# A minibinder against the Ras-associating domain of Ras and Rab interactor 2

The binder covers a β-sheet face of the Ras-associating domain of human Ras and Rab interactor 2, together with an adjoining helix and a proline-containing loop. This surface mixes aromatic and aliphatic side chains with exposed charges.

Target sequence: FQNYLRVAFQEVNSGCTGKTLLVRPYITTEDVCQICAEKFKVGDPEEYSLFLFVDETWQQLAEDTYPQKIKAELHSRPQPHIFHFVYKRIKN

Starting binder sequence: RLRALLEALARVETLEERARIAEEILRVLREESDDPRVKGLMEKAARARQIYPVSDVAHQFIEALGDHGLIDSELAKRVIEGLAELERRQ

Predicted complex (target, then binder):
Amino acid sequence: FQNYLRVAFQEVNSGCTGKTLLVRPYITTEDVCQICAEKFKVGDPEEYSLFLFVDETWQQLAEDTYPQKIKAELHSRPQPHIFHFVYKRIKN
Amino acid sequence: RLRALLEALARVETLEERARIAEEILRVLREESDDPRVKGLMEKAARARQIYPVSDVAHQFIEALGDHGLIDSELAKRVIEGLAELERRQ
């Protein structure tokens, strides 16, 4: 699973879509955002960020974080988890 | 029954059929599993379905179940690969 990352795209006017990205295991959040800007065709990428939604809580991910490491840590818990990486506007 | 659905999902050729098979897997796991870890995960998946498309939810629960050994992990990998390949063909 370390070469795949599912990212949801949340846009106020368009509803929610998503894509499974082929990624290097050490991809940074900054790199994911760059891929998402291209794949989802946003014109103002500085207004978007990658977020993590887990346990009813949102967390904006800093550019120097590693989504695949975060995913591995969530899967290391004894209880399996549902979580979402979401590319969305920072103000929403 | 679950294995057959997972294998079908791994080789699906349309987004419509992907959505239908993923919804059936969600239902089967929620209603027919005896494992409390599976039941707990699938209740959270059903809530997530209210916000996210079924393909997003399916990726997350198949990855979680495979990583925890609750489904065959090689089959789970093939399903994730199939989801990604179908999206590239669109």

All structures and effects on binding described here are computed, not measured. Each mutant of the 90-residue helical binder is made from, and compared with, the baseline, meaning the best design up to that point.

## The target's loop and central strands

Mutant 1 combines Arg37→Phe in helix 3 with Lys77→Tyr in helix 5, replacing residues that touch target Pro80 and Phe1, respectively. The calculation disfavors the pair. Phe37 spreads across target Pro78, Gln79 and Pro80, and Tyr77 additionally reaches target Tyr4. These broader contacts do not explain the result.

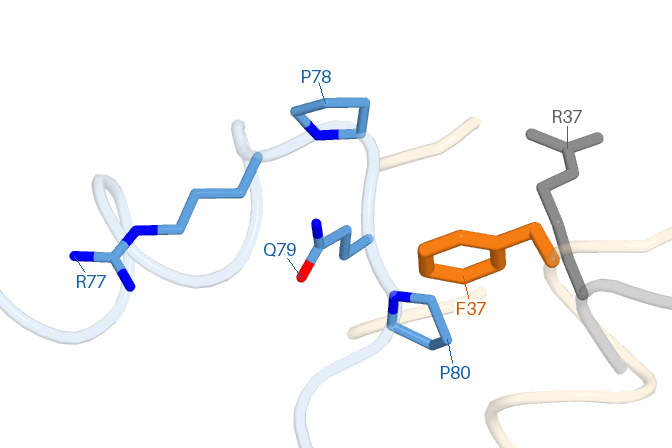
Arg37→Phe beside target Pro78, Gln79 and Pro80, with the old side chain gray, the new one orange and target residues blue. Throughout, dashed lines are the polar contacts of just the one model drawn; a bond that most other predictions lack is treated as absent in the text.

Mutant 2 carries Gln60→Trp in helix 4 and Ile80→Val in helix 5. Gln60 rests against target Phe83, and Ile80 against target Phe1 and Tyr4. The mutations are predicted to destabilize the complex. Trp60 lies against target Ala8 and His84 instead, while Val80 keeps the same partners. The indole may be too bulky, or valine may fill its space less well.

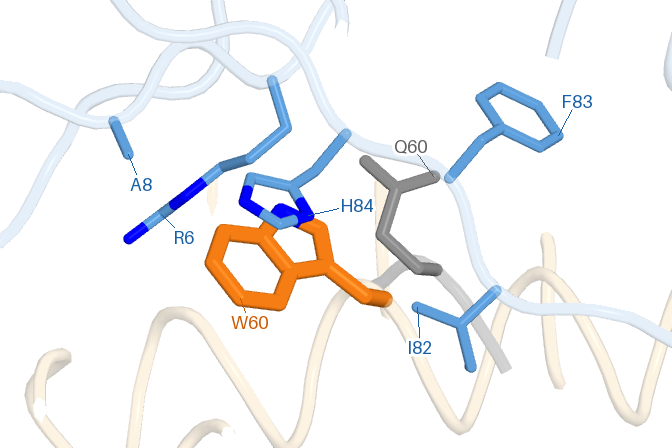
Gln60→Trp near target Ala8, Phe83 and His84.

Mutant 3 alters helix 4 with Asp56→Asn, His59→Tyr and Gly66→Lys. Asp56 forms a salt bridge with target Arg6, His59 hydrogen-bonds to target Thr20, and Gly66 grazes target Phe1. By the model, this mutant is far less likely to bind. Asn56 offers target Arg6 a hydrogen bond without a countercharge, Tyr59 loses the bond to target Thr20, and Lys66 meets target Phe1. Poorer polar pairing with the sheet is a plausible cause.

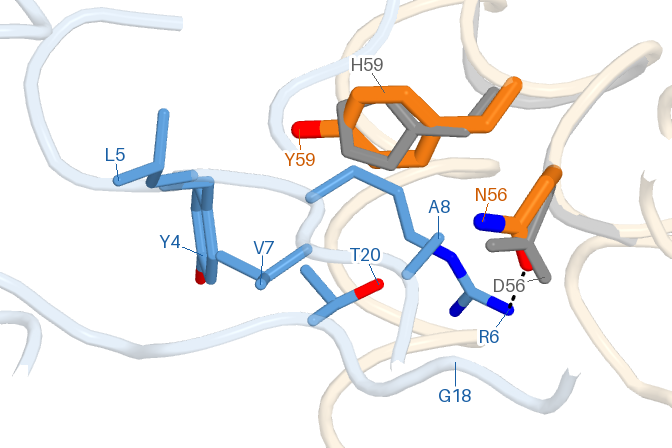
Asp56→Asn and His59→Tyr facing target Arg6 and Thr20.

Mutant 4 places Ser73→Glu and Leu83→Tyr in helix 5. Ser73 only brushes target Phe1, and Leu83 has no consistent partner. The pair is predicted to stabilize the complex greatly, and becomes the baseline. Glu73 now lies against target Phe1 and Tyr83 against target Arg6, while binder Gln60 gains a hydrogen bond to the backbone of target Phe83. An aromatic ring beside arginine may provide a cation–π interaction, although neither mutation is tested alone.

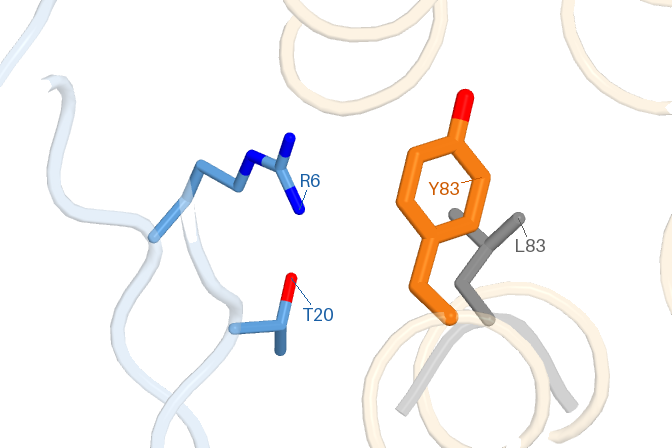
Leu83→Tyr beside target Arg6 and Thr20.

## The aromatic patch and the target's helix

Mutant 5 pairs Tyr52→Phe, in a loop, with His68→Ser in helix 4. Tyr52 sits among target Ala8, Cys16, Phe53, His84 and Val86; His68 hydrogen-bonds to the target backbone at His75 and Arg77. Predicted stability is essentially unchanged, and the baseline stays. Phe52 exchanges target Cys16 for Trp58, while Ser68 loses the backbone bonds. Both mutations may be tolerated, or their effects may cancel.

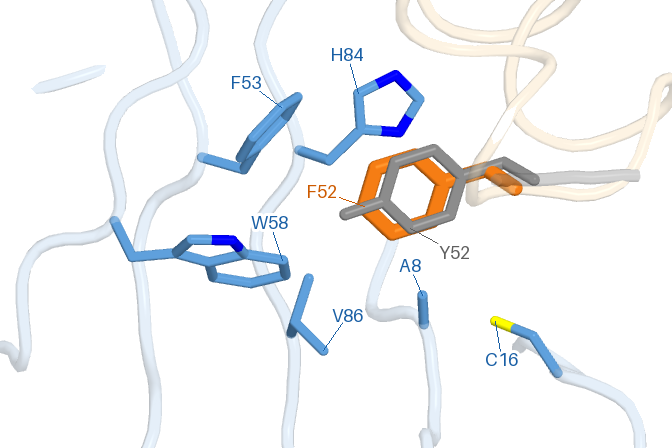
Tyr52→Phe among target Ala8, Phe53, Trp58, His84 and Val86.

Mutant 6 joins His59→Tyr to His68→Ser, replacing the histidines that bond to target Thr20 and to the backbone of target His75 and Arg77. It is disfavored by the calculation. Ser68 retains a backbone bond to target His75, whereas Tyr59 again touches target Thr20 without a hydrogen bond. Comparison with mutant 5 suggests that position 59 is responsible, but does not isolate it.

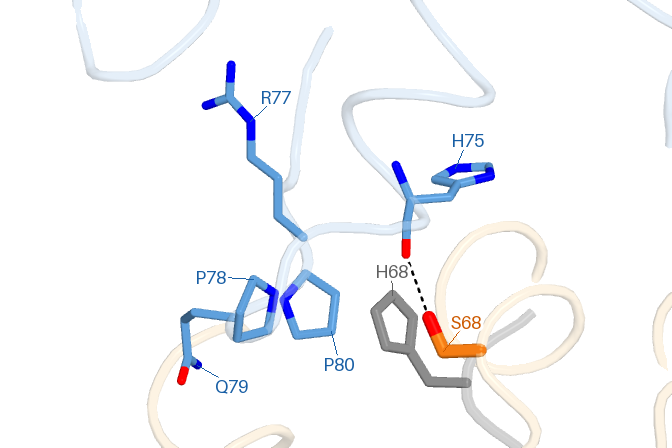
His68→Ser near target His75, Arg77 and Pro80.

Mutant 7 introduces Ala64→Ser and Asp67→Arg in helix 4. Ala64 skims target His75, Pro80 and His81, and Asp67 lies against target Phe1 and His75. The model suggests that binding is probably less likely. Ser64 bonds to the backbone of target His81, and Arg67 keeps the aspartate's partners. Any cost may arise elsewhere, since binder Lys44 loses its salt bridge to target Asp55, and binder Gln60 its bond to target Phe83.

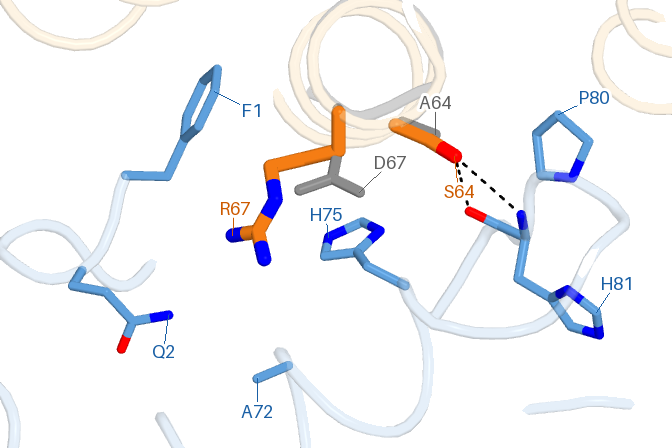
Asp67→Arg and Ala64→Ser beside target Phe1, His75, Pro80 and His81.

Mutant 8 contains Glu63→Asn, His68→Gln and Glu73→Tyr. Glu63, in helix 4, forms a salt bridge with target Lys71 and a hydrogen bond with target His75. His68 bonds to the target backbone, and Glu73 touches target Phe1. A large destabilization is predicted. Gln68 preserves the backbone bonds and Tyr73 stays against target Phe1, but the shorter, neutral Asn63 loses the glutamate's polar interactions. That may contribute, though mutant 5 loses the same hydrogen bond without a net penalty.

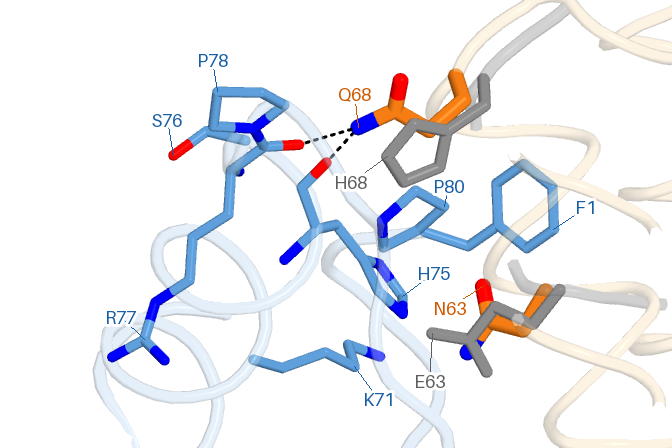
His68→Gln and Glu63→Asn near target Lys71, His75 and Arg77.

## The flanks of the sheet

Mutant 9 changes helix 5 through Lys77→Arg, Ala84→Tyr and Glu87→Asp. Lys77 touches target Phe1, Ala84 touches target Tyr4 and Thr20, and Glu87 pairs with target Arg6. The calculation slightly favors this set, which is carried into the baseline. Tyr84 extends to target Leu21 and Leu22, Asp87 keeps the salt bridge and adds a backbone hydrogen bond with target Lys19, and Arg77 largely withdraws. Wider coverage of the strand may account for the small gain.

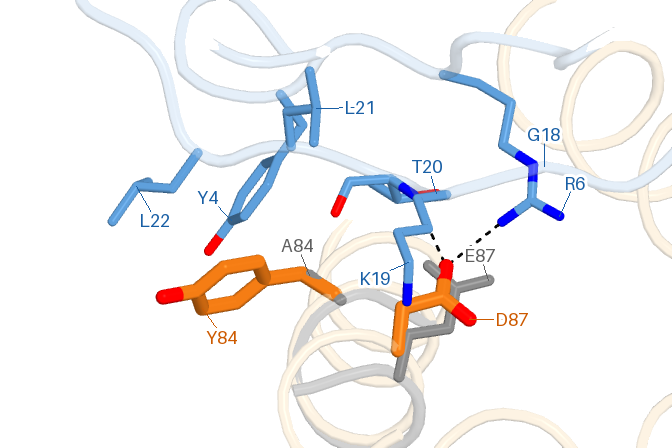
Glu87→Asp and Ala84→Tyr along target Tyr4, Arg6 and Lys19 to Leu22.

Mutant 10 carries Ala48→Leu in helix 3 and Phe61→Leu in helix 4. Ala48 just reaches target Ile82 and His84, and Phe61 contacts target Ile82. By the model, binding is about as likely as before, and neither mutation is kept. Leu48 settles against target Phe53, Ile82 and His84, and Leu61 still meets target Ile82. Bulk added at one position may offset bulk removed at the other.

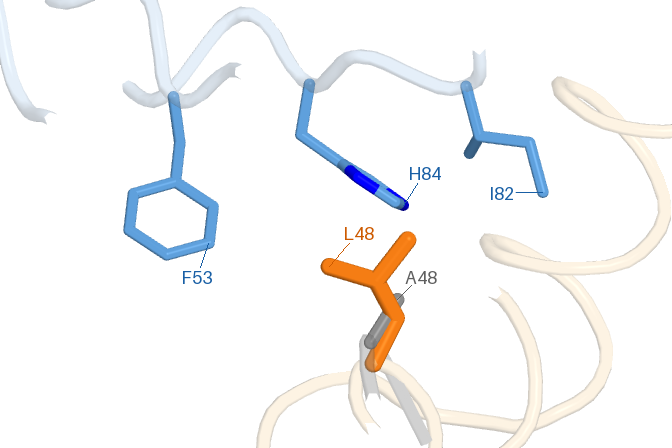
Ala48→Leu facing target Phe53, Ile82 and His84.

Mutant 11 applies Tyr52→Phe and His68→Ser to the current baseline, where Tyr52 still occupies the patch around target Phe53 and His68 bonds to the target backbone. The calculation shows no clear preference, so the baseline stands. Phe52 adds target Trp58, this time retaining target Cys16, and Ser68 nearly leaves the interface. Better nonpolar contact could be balancing the lost bonds.

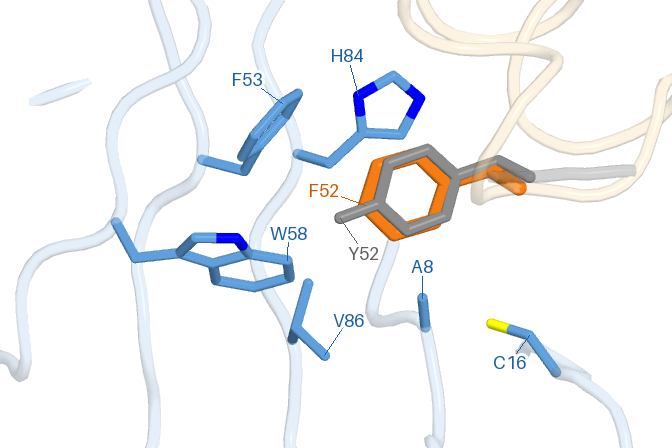
Tyr52→Phe with target Cys16, Phe53, Trp58 and His84.

## The surface along binder helix 4

Mutant 12 combines Lys44→Asn in helix 3 with Asp56→Trp and Glu63→Ile. The original residues form salt bridges with target Asp55, Arg6 and Lys71, respectively. This combination is strongly disfavored by the calculation. The model cannot place the binder reliably, so no new contacts can be assigned. Lost charge complementarity is a reasonable guess at the cause.

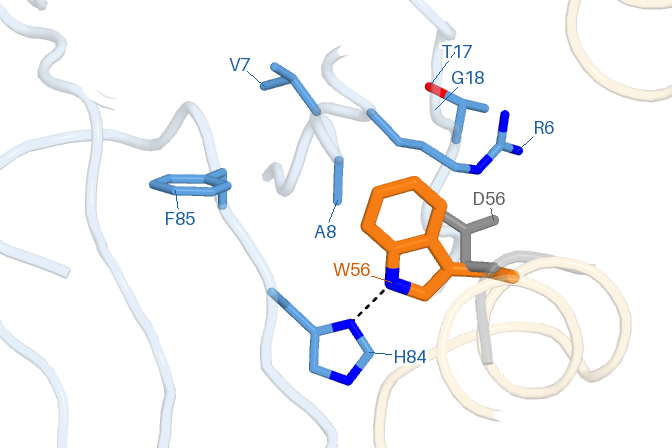
Asp56→Trp with target Arg6, Ala8 and His84.

Mutant 13 introduces Gln60→Tyr and His68→Met. Both original residues hydrogen-bond to the target backbone, Gln60 at target Phe83 and His68 at target His75 and Arg77. The pair is predicted to destabilize the complex severely. Tyr60 bonds instead to the backbone of target Arg6 and Phe85, and Met68 scarcely reaches target Pro80. As in mutant 2, a large ring at position 60 may disturb the fit despite making new contacts.

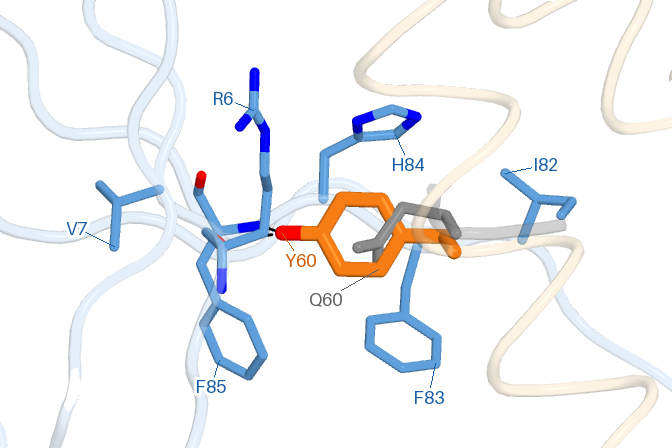
Gln60→Tyr among target Arg6, Phe83, His84 and Phe85.

Mutant 14 pairs Tyr52→Phe with Asp67→Val. Tyr52 sits in the patch around target Phe53, and Asp67 against target Phe1 and His75. By the model, the mutant is slightly more likely to bind, and it becomes the baseline. Phe52 and neighboring binder Ile51 reach target Trp58, while Val67 keeps the aspartate's partners. Less polar side chains may suit these ring-lined sites, though the separate contributions are unresolved.

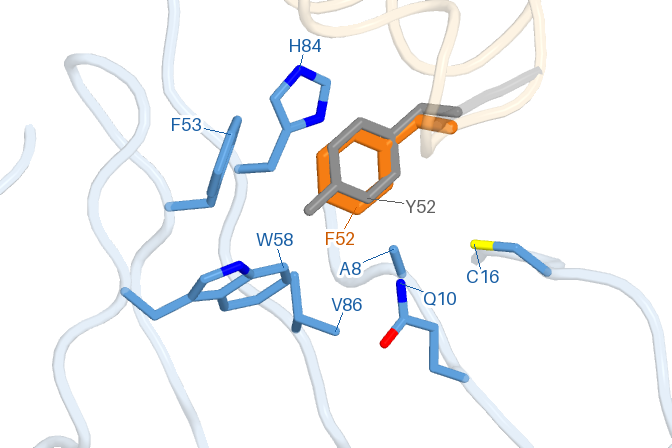
Tyr52→Phe surrounded by target Ala8, Phe53, Trp58, His84 and Val86.

Mutant 15 carries Asp56→Arg and Glu63→His. Asp56 pairs with target Arg6, and Glu63 touches target Phe1 and hydrogen-bonds to target His75. The calculation disfavors the change. Arg56 brings a positive charge close to target Arg6, and His63 touches target His75 without the hydrogen bond. Repulsion in place of a salt bridge probably contributes.

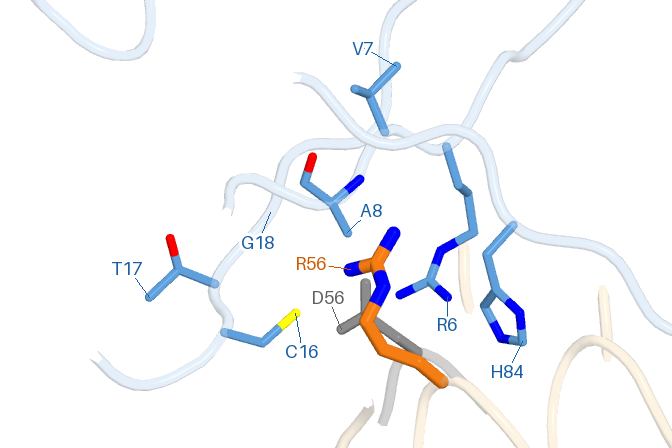
Asp56→Arg beside target Arg6 and Ala8.

## The interface as a whole

Mutant 14 is the best design of the series and is predicted to form a far more stable complex than the starting binder. It carries Tyr52→Phe, Asp67→Val, Ser73→Glu, Lys77→Arg, Leu83→Tyr, Ala84→Tyr and Glu87→Asp.

Final binder sequence: RLRALLEALARVETLEERARIAEEILRVLREESDDPRVKGLMEKAARARQIFPVSDVAHQFIEALGVHGLIDEELARRVIEGYYELDRRQ

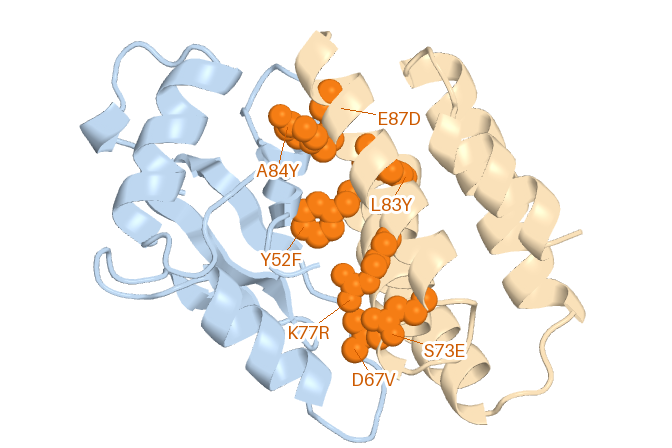
The final complex, with the target pale blue, the binder pale orange and side chains that differ from the start as orange spheres.

The predictions favor a binder that surrounds target Arg6 with acidic side chains at positions 56 and 87 and a tyrosine at 83, which accompanies Glu73 in the largest gain. They favor modestly sized hydrogen-bonding residues along helix 4: His59 for target Thr20, Gln60 for the backbone of target Phe83, and Glu63 for target His75. Smaller gains accompany Tyr84 over the target's strand, Phe52 in its aromatic patch and Val67 beside its helix.

The calculation disfavors designs that remove the negative charge at binder position 56 or 63, or that put tyrosine at 59 or a large ring at 60, and extra contacts alone do not ensure a gain. Because the mutations always come in groups, these preferences for individual positions remain inferences.